# Side-chain changes in a minibinder against a DUF1499 protein

The target was a bacterial DUF1499 domain-containing protein, possibly a single domain of it.

Target sequence: MFAGKRPTNLGINSGKLAPCPDTPNCVSSQSDDSEHSIKPLPFVAIAEIKKVVENMERTTIIEENENYLYAEFKSKLMGFVDDVEFHKDDINQVVNVRSASRLGKSDLGVNRKRVEAIREKLEAIEN

Starting binder, a helical design of 75 residues: SLARLNAKLHKDLVQAANQFFSGKMGGRKFLRVLKKLKKRHSKLVEMGMDEEDETDLMQALIRFEEEAEAAVAAQ

Structure prediction before any mutation:
Amino acid sequence: MFAGKRPTNLGINSGKLAPCPDTPNCVSSQSDDSEHSIKPLPFVAIAEIKKVVENMERTTIIEENENYLYAEFKSKLMGFVDDVEFHKDDINQVVNVRSASRLGKSDLGVNRKRVEAIREKLEAIEN
Amino acid sequence: SLARLNAKLHKDLVQAANQFFSGKMGGRKFLRVLKKLKKRHSKLVEMGMDEEDETDLMQALIRFEEEAEAAVAAQ
Repeated sequence: MFAGKRPTNLGINSGKLAPCPDTPNCVSSQSDDSEHSIKPLPFVAIAEIKKVVENMERTTIIEENENYLYAEFKSKLMGFVDDVEFHKDDINQVVNVRSASRLGKSDLGVNRKRVEAIREKLEAIEN
Repeated sequence: SLARLNAKLHKDLVQAANQFFSGKMGGRKFLRVLKKLKKRHSKLVEMGMDEEDETDLMQALIRFEEEAEAAVAAQ
């Protein structure tokens, strides 16, 4: 009911993830402004990120290849869906990330917290 | 107890939202309903609502308020 519609502008376009909209419910490692910016993830294989994401609650892998991962995260009670994308950047030796809500303007920091939780889990694997 | 009160709040919120998005409830009435639900949410938070439930329900309250305000502004 409250999932919203899957965006049509996701994926890699001209080597980049989609820009964040003007609303604060999006974070991207390829944004420069403080409202949307977040540090990229460590340069790891997409499979490692997939393993972390699959073990988080209420996730669905939508698309995967050696350089890209797209997953949906669904909220516990209302069923809101956030779209999370990961793209390996071989040039800068990082994984770029975008996490965005489909509905509303404010997300109470959920998208940023999600990316930081993923970073923490990836770092735990490295020891 | 608290879990049942959380479930009741969730159910009431979904029911009101369904009435609004189906056109059975107008934006001004929905705003009034949301105001009452926000008060119930705040009380349950004070009683120790789980953080994940708190965030999920608060996101809903804010987002539906935004939708209701947009509907009122469009009329």

The site lay mostly in loops. One stretch of the target ran from strand residue S75 through K76, L77 and M78 to strand residue F80, with F2 nearby, and another ran from L103 to L108. The binder met this surface with helices 1 and 3. All structures and outcomes here were computed, and none was confirmed by experiment.

1. D56->E changed the helix 3 aspartate that hydrogen-bonded to target S75 and the backbone of K76, L77 and M78. The binder was predicted to be about as sticky as before, and the start remained the working design. Glutamate made the same bonds, suggesting that this loop could accept a carboxylate on a longer arm.

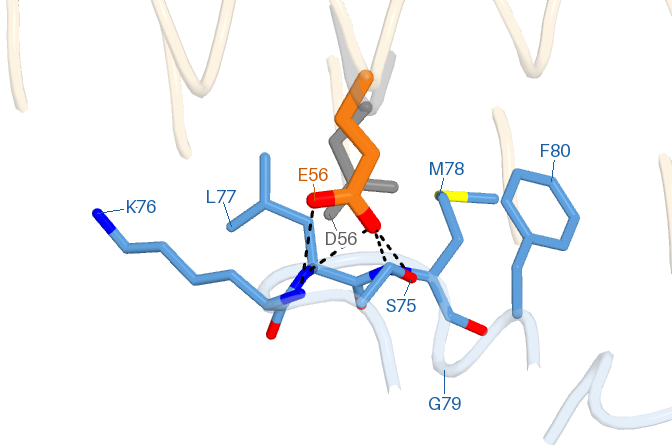
D56->E, with the old side chain in gray, the new one in orange and target residues S75 to F80 in blue. In every panel, a dashed line is a polar contact in that particular model; the text counts only contacts that most of the models share.

2. F21->I replaced a helix 1 ring that rested against target F2. The change was predicted to destabilize the complex and was dropped. Isoleucine found no lasting contact, probably because it was too short to reach the target's ring.

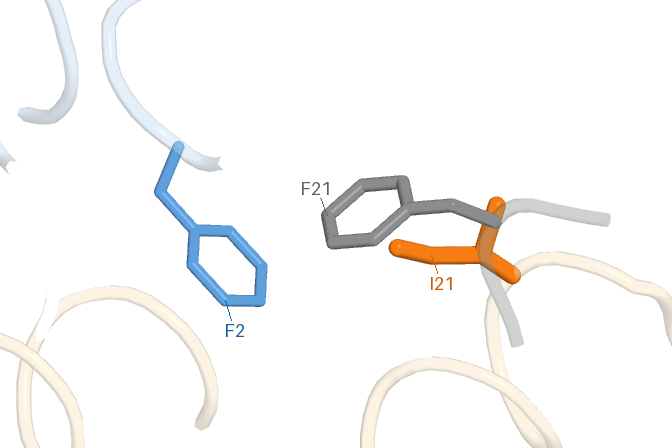
F21->I beside target F2.

3. F30->L altered a helix 2 residue with no consistent target contact. Predicted binding was tighter, and this became the working design. Leucine also stayed off the target, while binder L13 lost its contact with target M78. The contacts did not explain the gain.

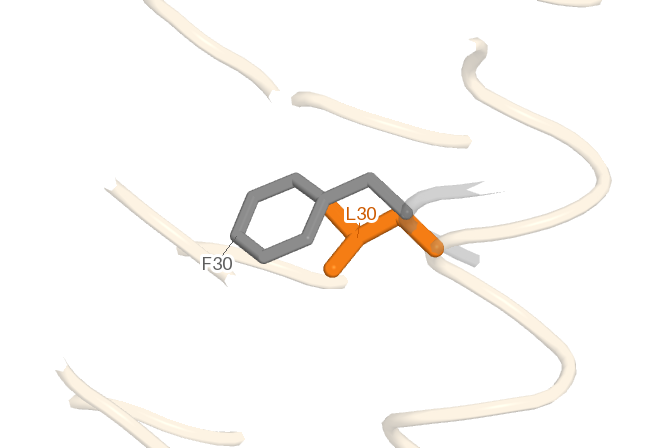
F30->L, with no target residue near enough to draw.

4. V14->F enlarged a helix 1 residue lying against target F2 and M78. The modelled binder was less sticky, so valine stayed. The ring met target M1 and F2 but missed M78, and binder D56 lost its hydrogen bond and packing with that methionine. The extra bulk may have shifted the binder on the loop.

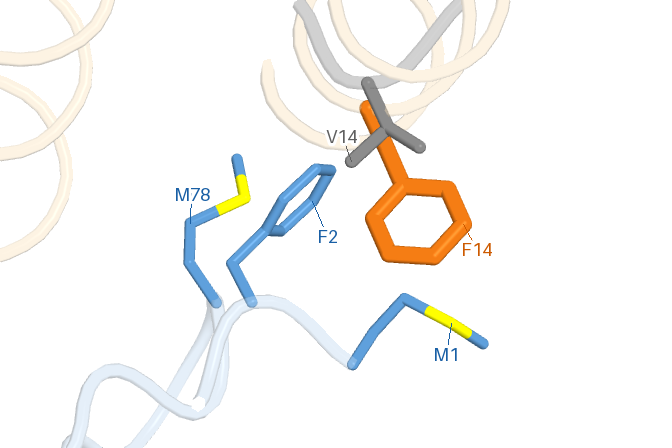
V14->F with target M1, F2 and M78.

5. D56->V put a small hydrophobic residue in place of the aspartate bonded to target S75 and the K76 to M78 backbone. It greatly destabilized the predicted complex and was discarded. Valine touched only target L77, and binder H10 also lost its bond to that residue. The loop's polar groups were probably left without partners.

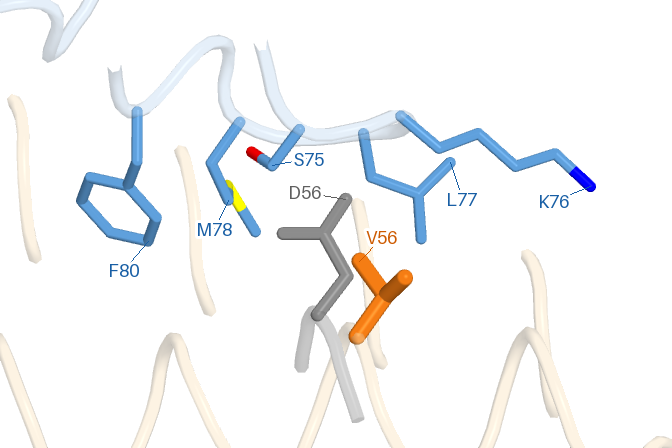
D56->V with target S75 to M78 and F80.

6. R63->Y/E69->R changed two helix 3 residues. R63 had lain against target F80, L103 and G104 and hydrogen-bonded to S101 and the L103 backbone, while E69 had no regular partner. Computed binding was tighter, and both changes entered the working design. Tyrosine kept the packing without the bonds, and R69 stayed clear of the target. A ring may suit this largely nonpolar patch, but neither change was tested alone.

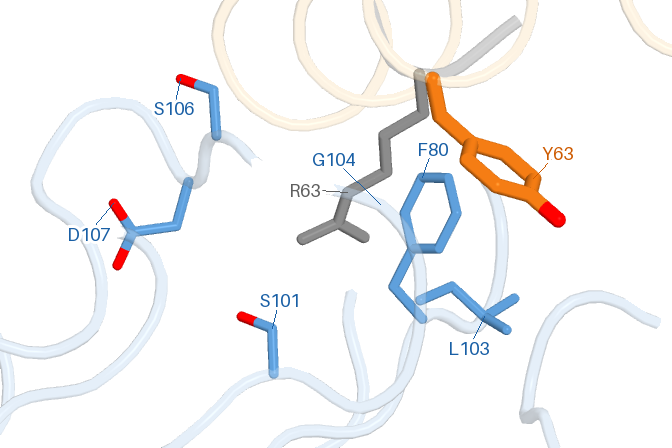
R63->Y with target F80, S101, L103 and G104.

7. H10->T/A60->I replaced a helix 1 histidine that touched target L77 and bonded to its backbone, and a helix 3 alanine against target M78 and F80. The binder was predicted to be far less sticky, and neither change was kept. T10 touched target L77 without the bond, and I60 met L77 and M78 but not F80. The missing bond, crowding at position 60, or both could have been responsible.

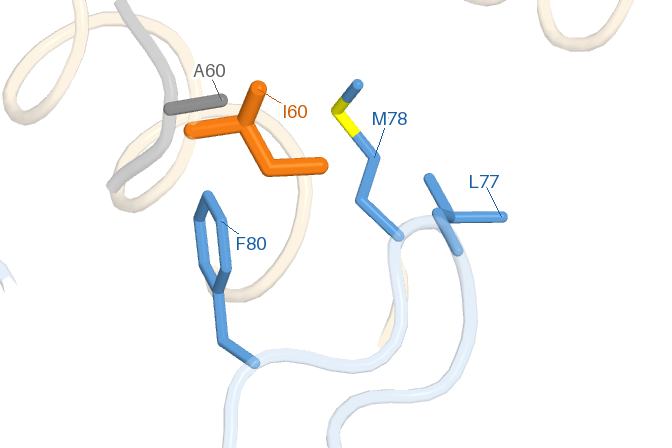
A60->I with target L77, M78 and F80.

8. E52->I/L57->Y altered two helix 3 residues. Binder E52 had formed a salt bridge with target R58, touched K76 and sat near the like-charged E57, while binder L57 had met target L77 and M78. The pair destabilized the modelled complex and was dropped. I52 kept only target K76, and Y57 only L77. Losing the bridge may have outweighed any relief from repulsion, though the tyrosine could also have contributed.

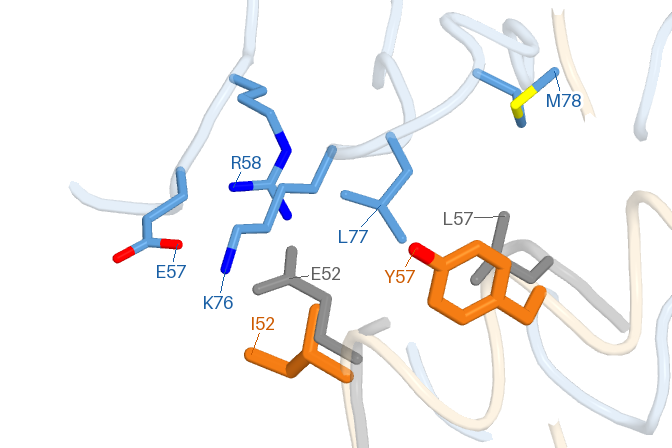
E52->I/L57->Y with target E57, R58, K76, L77 and M78.

9. E46->K reversed a charge on helix 2, where the glutamate had no lasting target contact. Predicted binding was roughly equivalent, and the working design stood. Lysine found no partner either, so the position was probably too remote for its charge to matter.

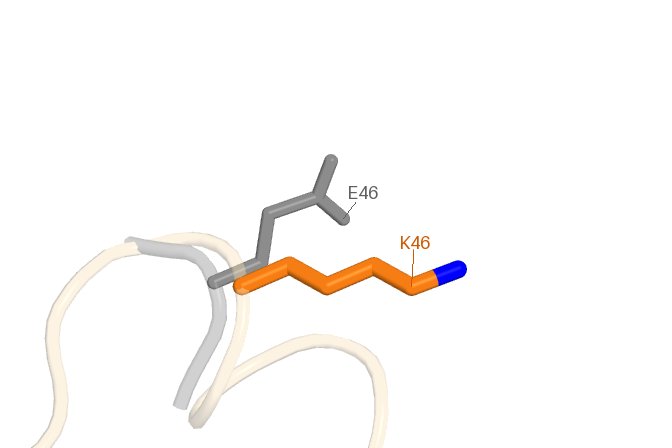
E46->K, with no target residue within drawing range.

10. A60->F placed a ring where the binder's methyl group had met target M78 and F80. The modelled binder became far less sticky, and the change was rejected. Phenylalanine reached target F2 as well as M78 and F80, but binder V14 and F64 both lost hold of target M78. The ring seemed to win its contacts by displacing its neighbours.

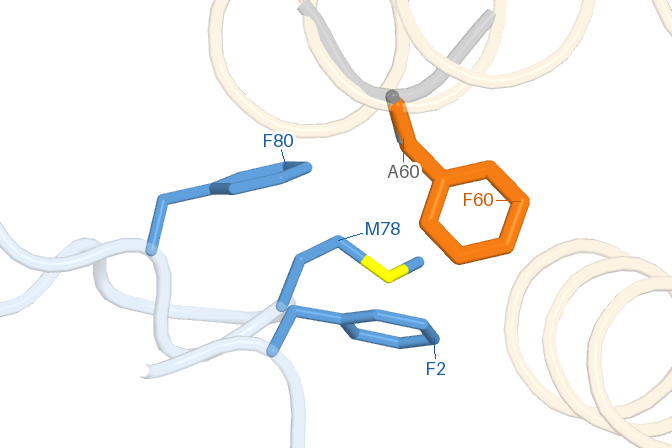
A60->F among target F2, M78 and F80.

11. Q59->M swapped a helix 3 glutamine lying against target F80, D107 and L108. The complex's predicted stability was essentially unchanged, and glutamine stayed. Methionine touched the same residues, suggesting that shape mattered more here than the amide.

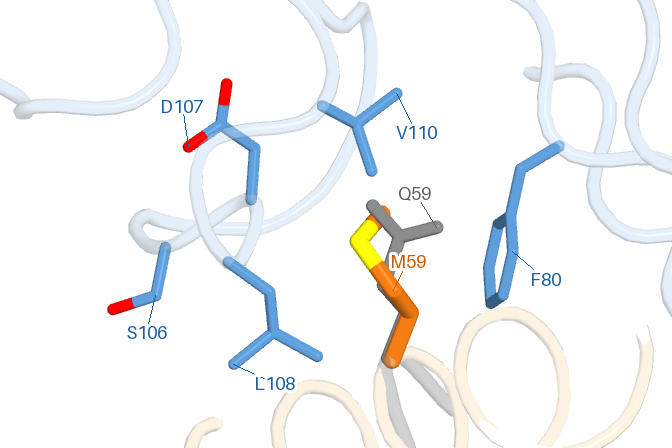
Q59->M with target F80, D107 and L108.

12. H10->L replaced the binder histidine that leaned on target L77 and hydrogen-bonded to its backbone. Computed binding was looser, so histidine was retained. Leucine preserved the packing but could not make the bond. With no other contact altered, that bond was the likely difference.

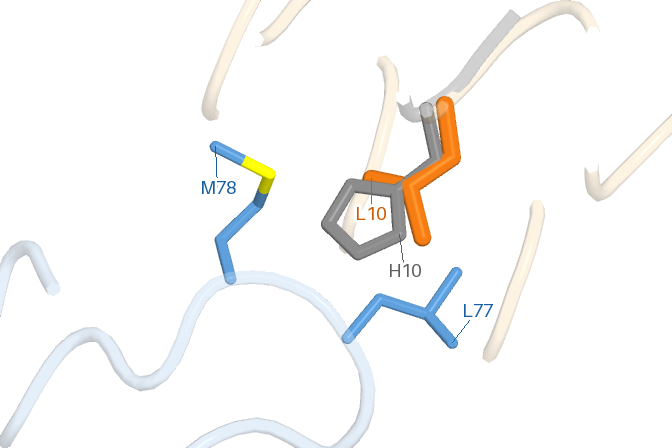
H10->L beside target L77 and M78.

13. A60->G removed the binder methyl group facing target M78 and F80. The binder was predicted to be stickier, and glycine joined the working design. It only grazed those two residues. Taken with the isoleucine and phenylalanine rounds, this suggested that helix 3 settled best when position 60 left room for the target's side chains.

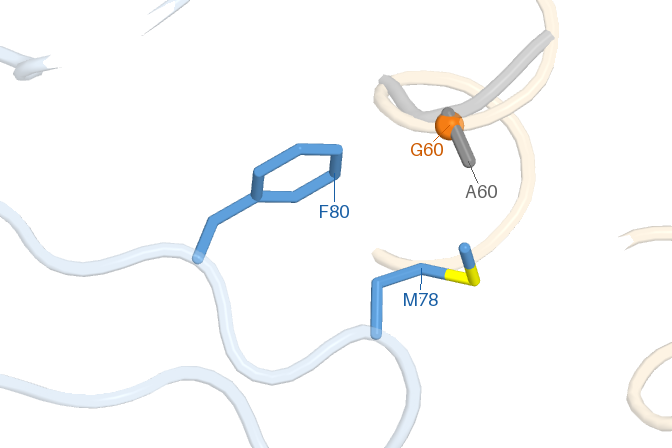
A60->G facing target M78 and F80.

14. G60->T/E66->W replaced that glycine, which skimmed target M78 and F80, and a helix 3 glutamate that touched target K105 and bonded to its backbone. The pair strongly destabilized the predicted complex and was discarded. Threonine pressed against target M78 and F80, while tryptophan held no stable contact. Renewed crowding fitted the other results at position 60, but its cost could not be separated from that of the lost bond.

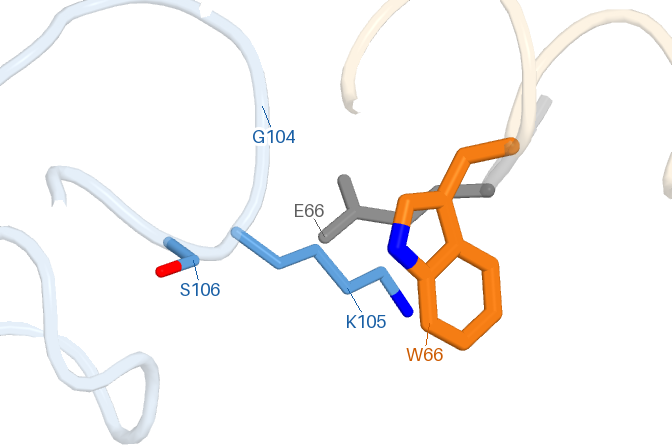
E66->W near target G104, K105 and S106.

15. E46->K was tried again, now on the working design containing G60, where binder E46 still lay off the interface. Modelled binding was about equivalent, and the change was not adopted. Lysine again engaged nothing on the target, consistent with a position remote from the site.

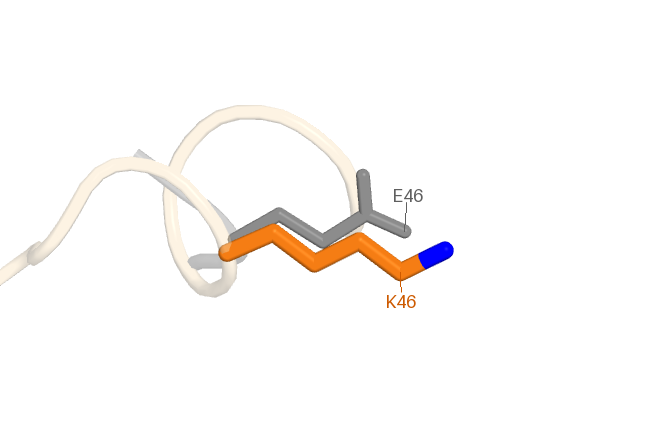
E46->K, with no target residue close enough to appear.

16. E51->R/D56->I replaced two helix 3 carboxylates. E51 had formed a salt bridge with target K113, and D56 had bonded to target S75 and the adjoining loop backbone. The computed binder was far less sticky, and both changes were dropped. R51 lost the bridge, and I56 lay against target K76, L77 and M78 without hydrogen bonds. Round 5 pointed to position 56 as the likelier cause.

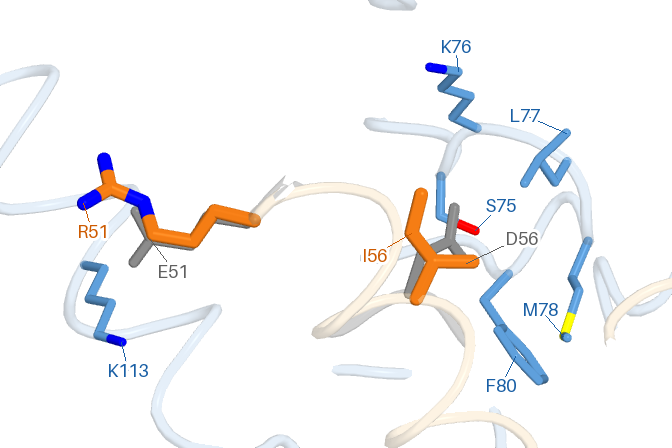
E51->R/D56->I with target S75 to M78, F80 and K113.

17. E51->H changed only the binder glutamate paired with target K113. The predicted complex was about as stable as before, and glutamate stayed. Histidine merely brushed the lysine, so the salt bridge appeared to contribute little.

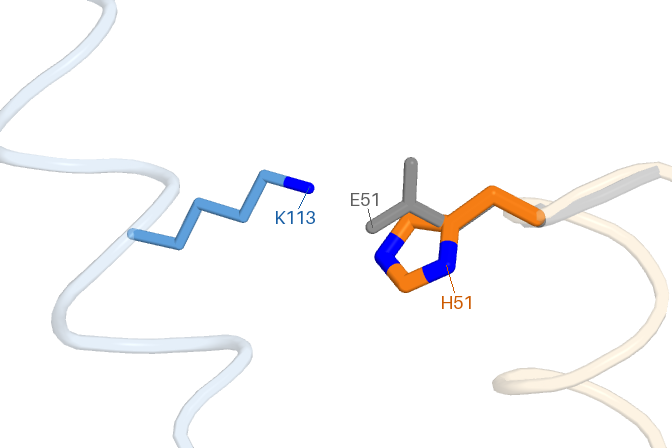
E51->H beside target K113.

The best design came from round 13 and carried F30->L/A60->G/R63->Y/E69->R. It was predicted to bind far better than the start, and its interface was modelled with confidence.

Final sequence: SLARLNAKLHKDLVQAANQFFSGKMGGRKLLRVLKKLKKRHSKLVEMGMDEEDETDLMQGLIYFEEEARAAVAAQ

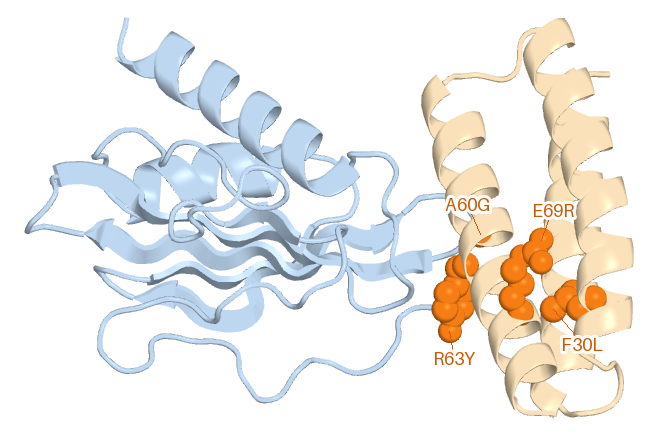
The final complex, with the target in pale blue, the binder in pale orange and the side chains that differ from the start as orange spheres.

The predictions favored a binder that paired polar groups with the target's S75 to M78 stretch: a carboxylate at binder position 56, either aspartate or glutamate, and a hydrogen-bonding histidine at 10. Around target F2, M78 and F80 they favored closely matched sizes, with valine at binder position 14, phenylalanine at 21 and glycine at 60. Tyrosine at 63 was favored together with arginine at 69, and leucine at 30 helped for reasons the contacts did not reveal.

Binder E52 and E66, facing target R58 and K105, looked worth keeping, although each was changed only as part of a pair. Binder positions 46, 51 and 59 tolerated the single changes tried. The predictions weighed most heavily against a hydrophobic residue at 56 and added bulk at 60, even when that bulk touched more of the target.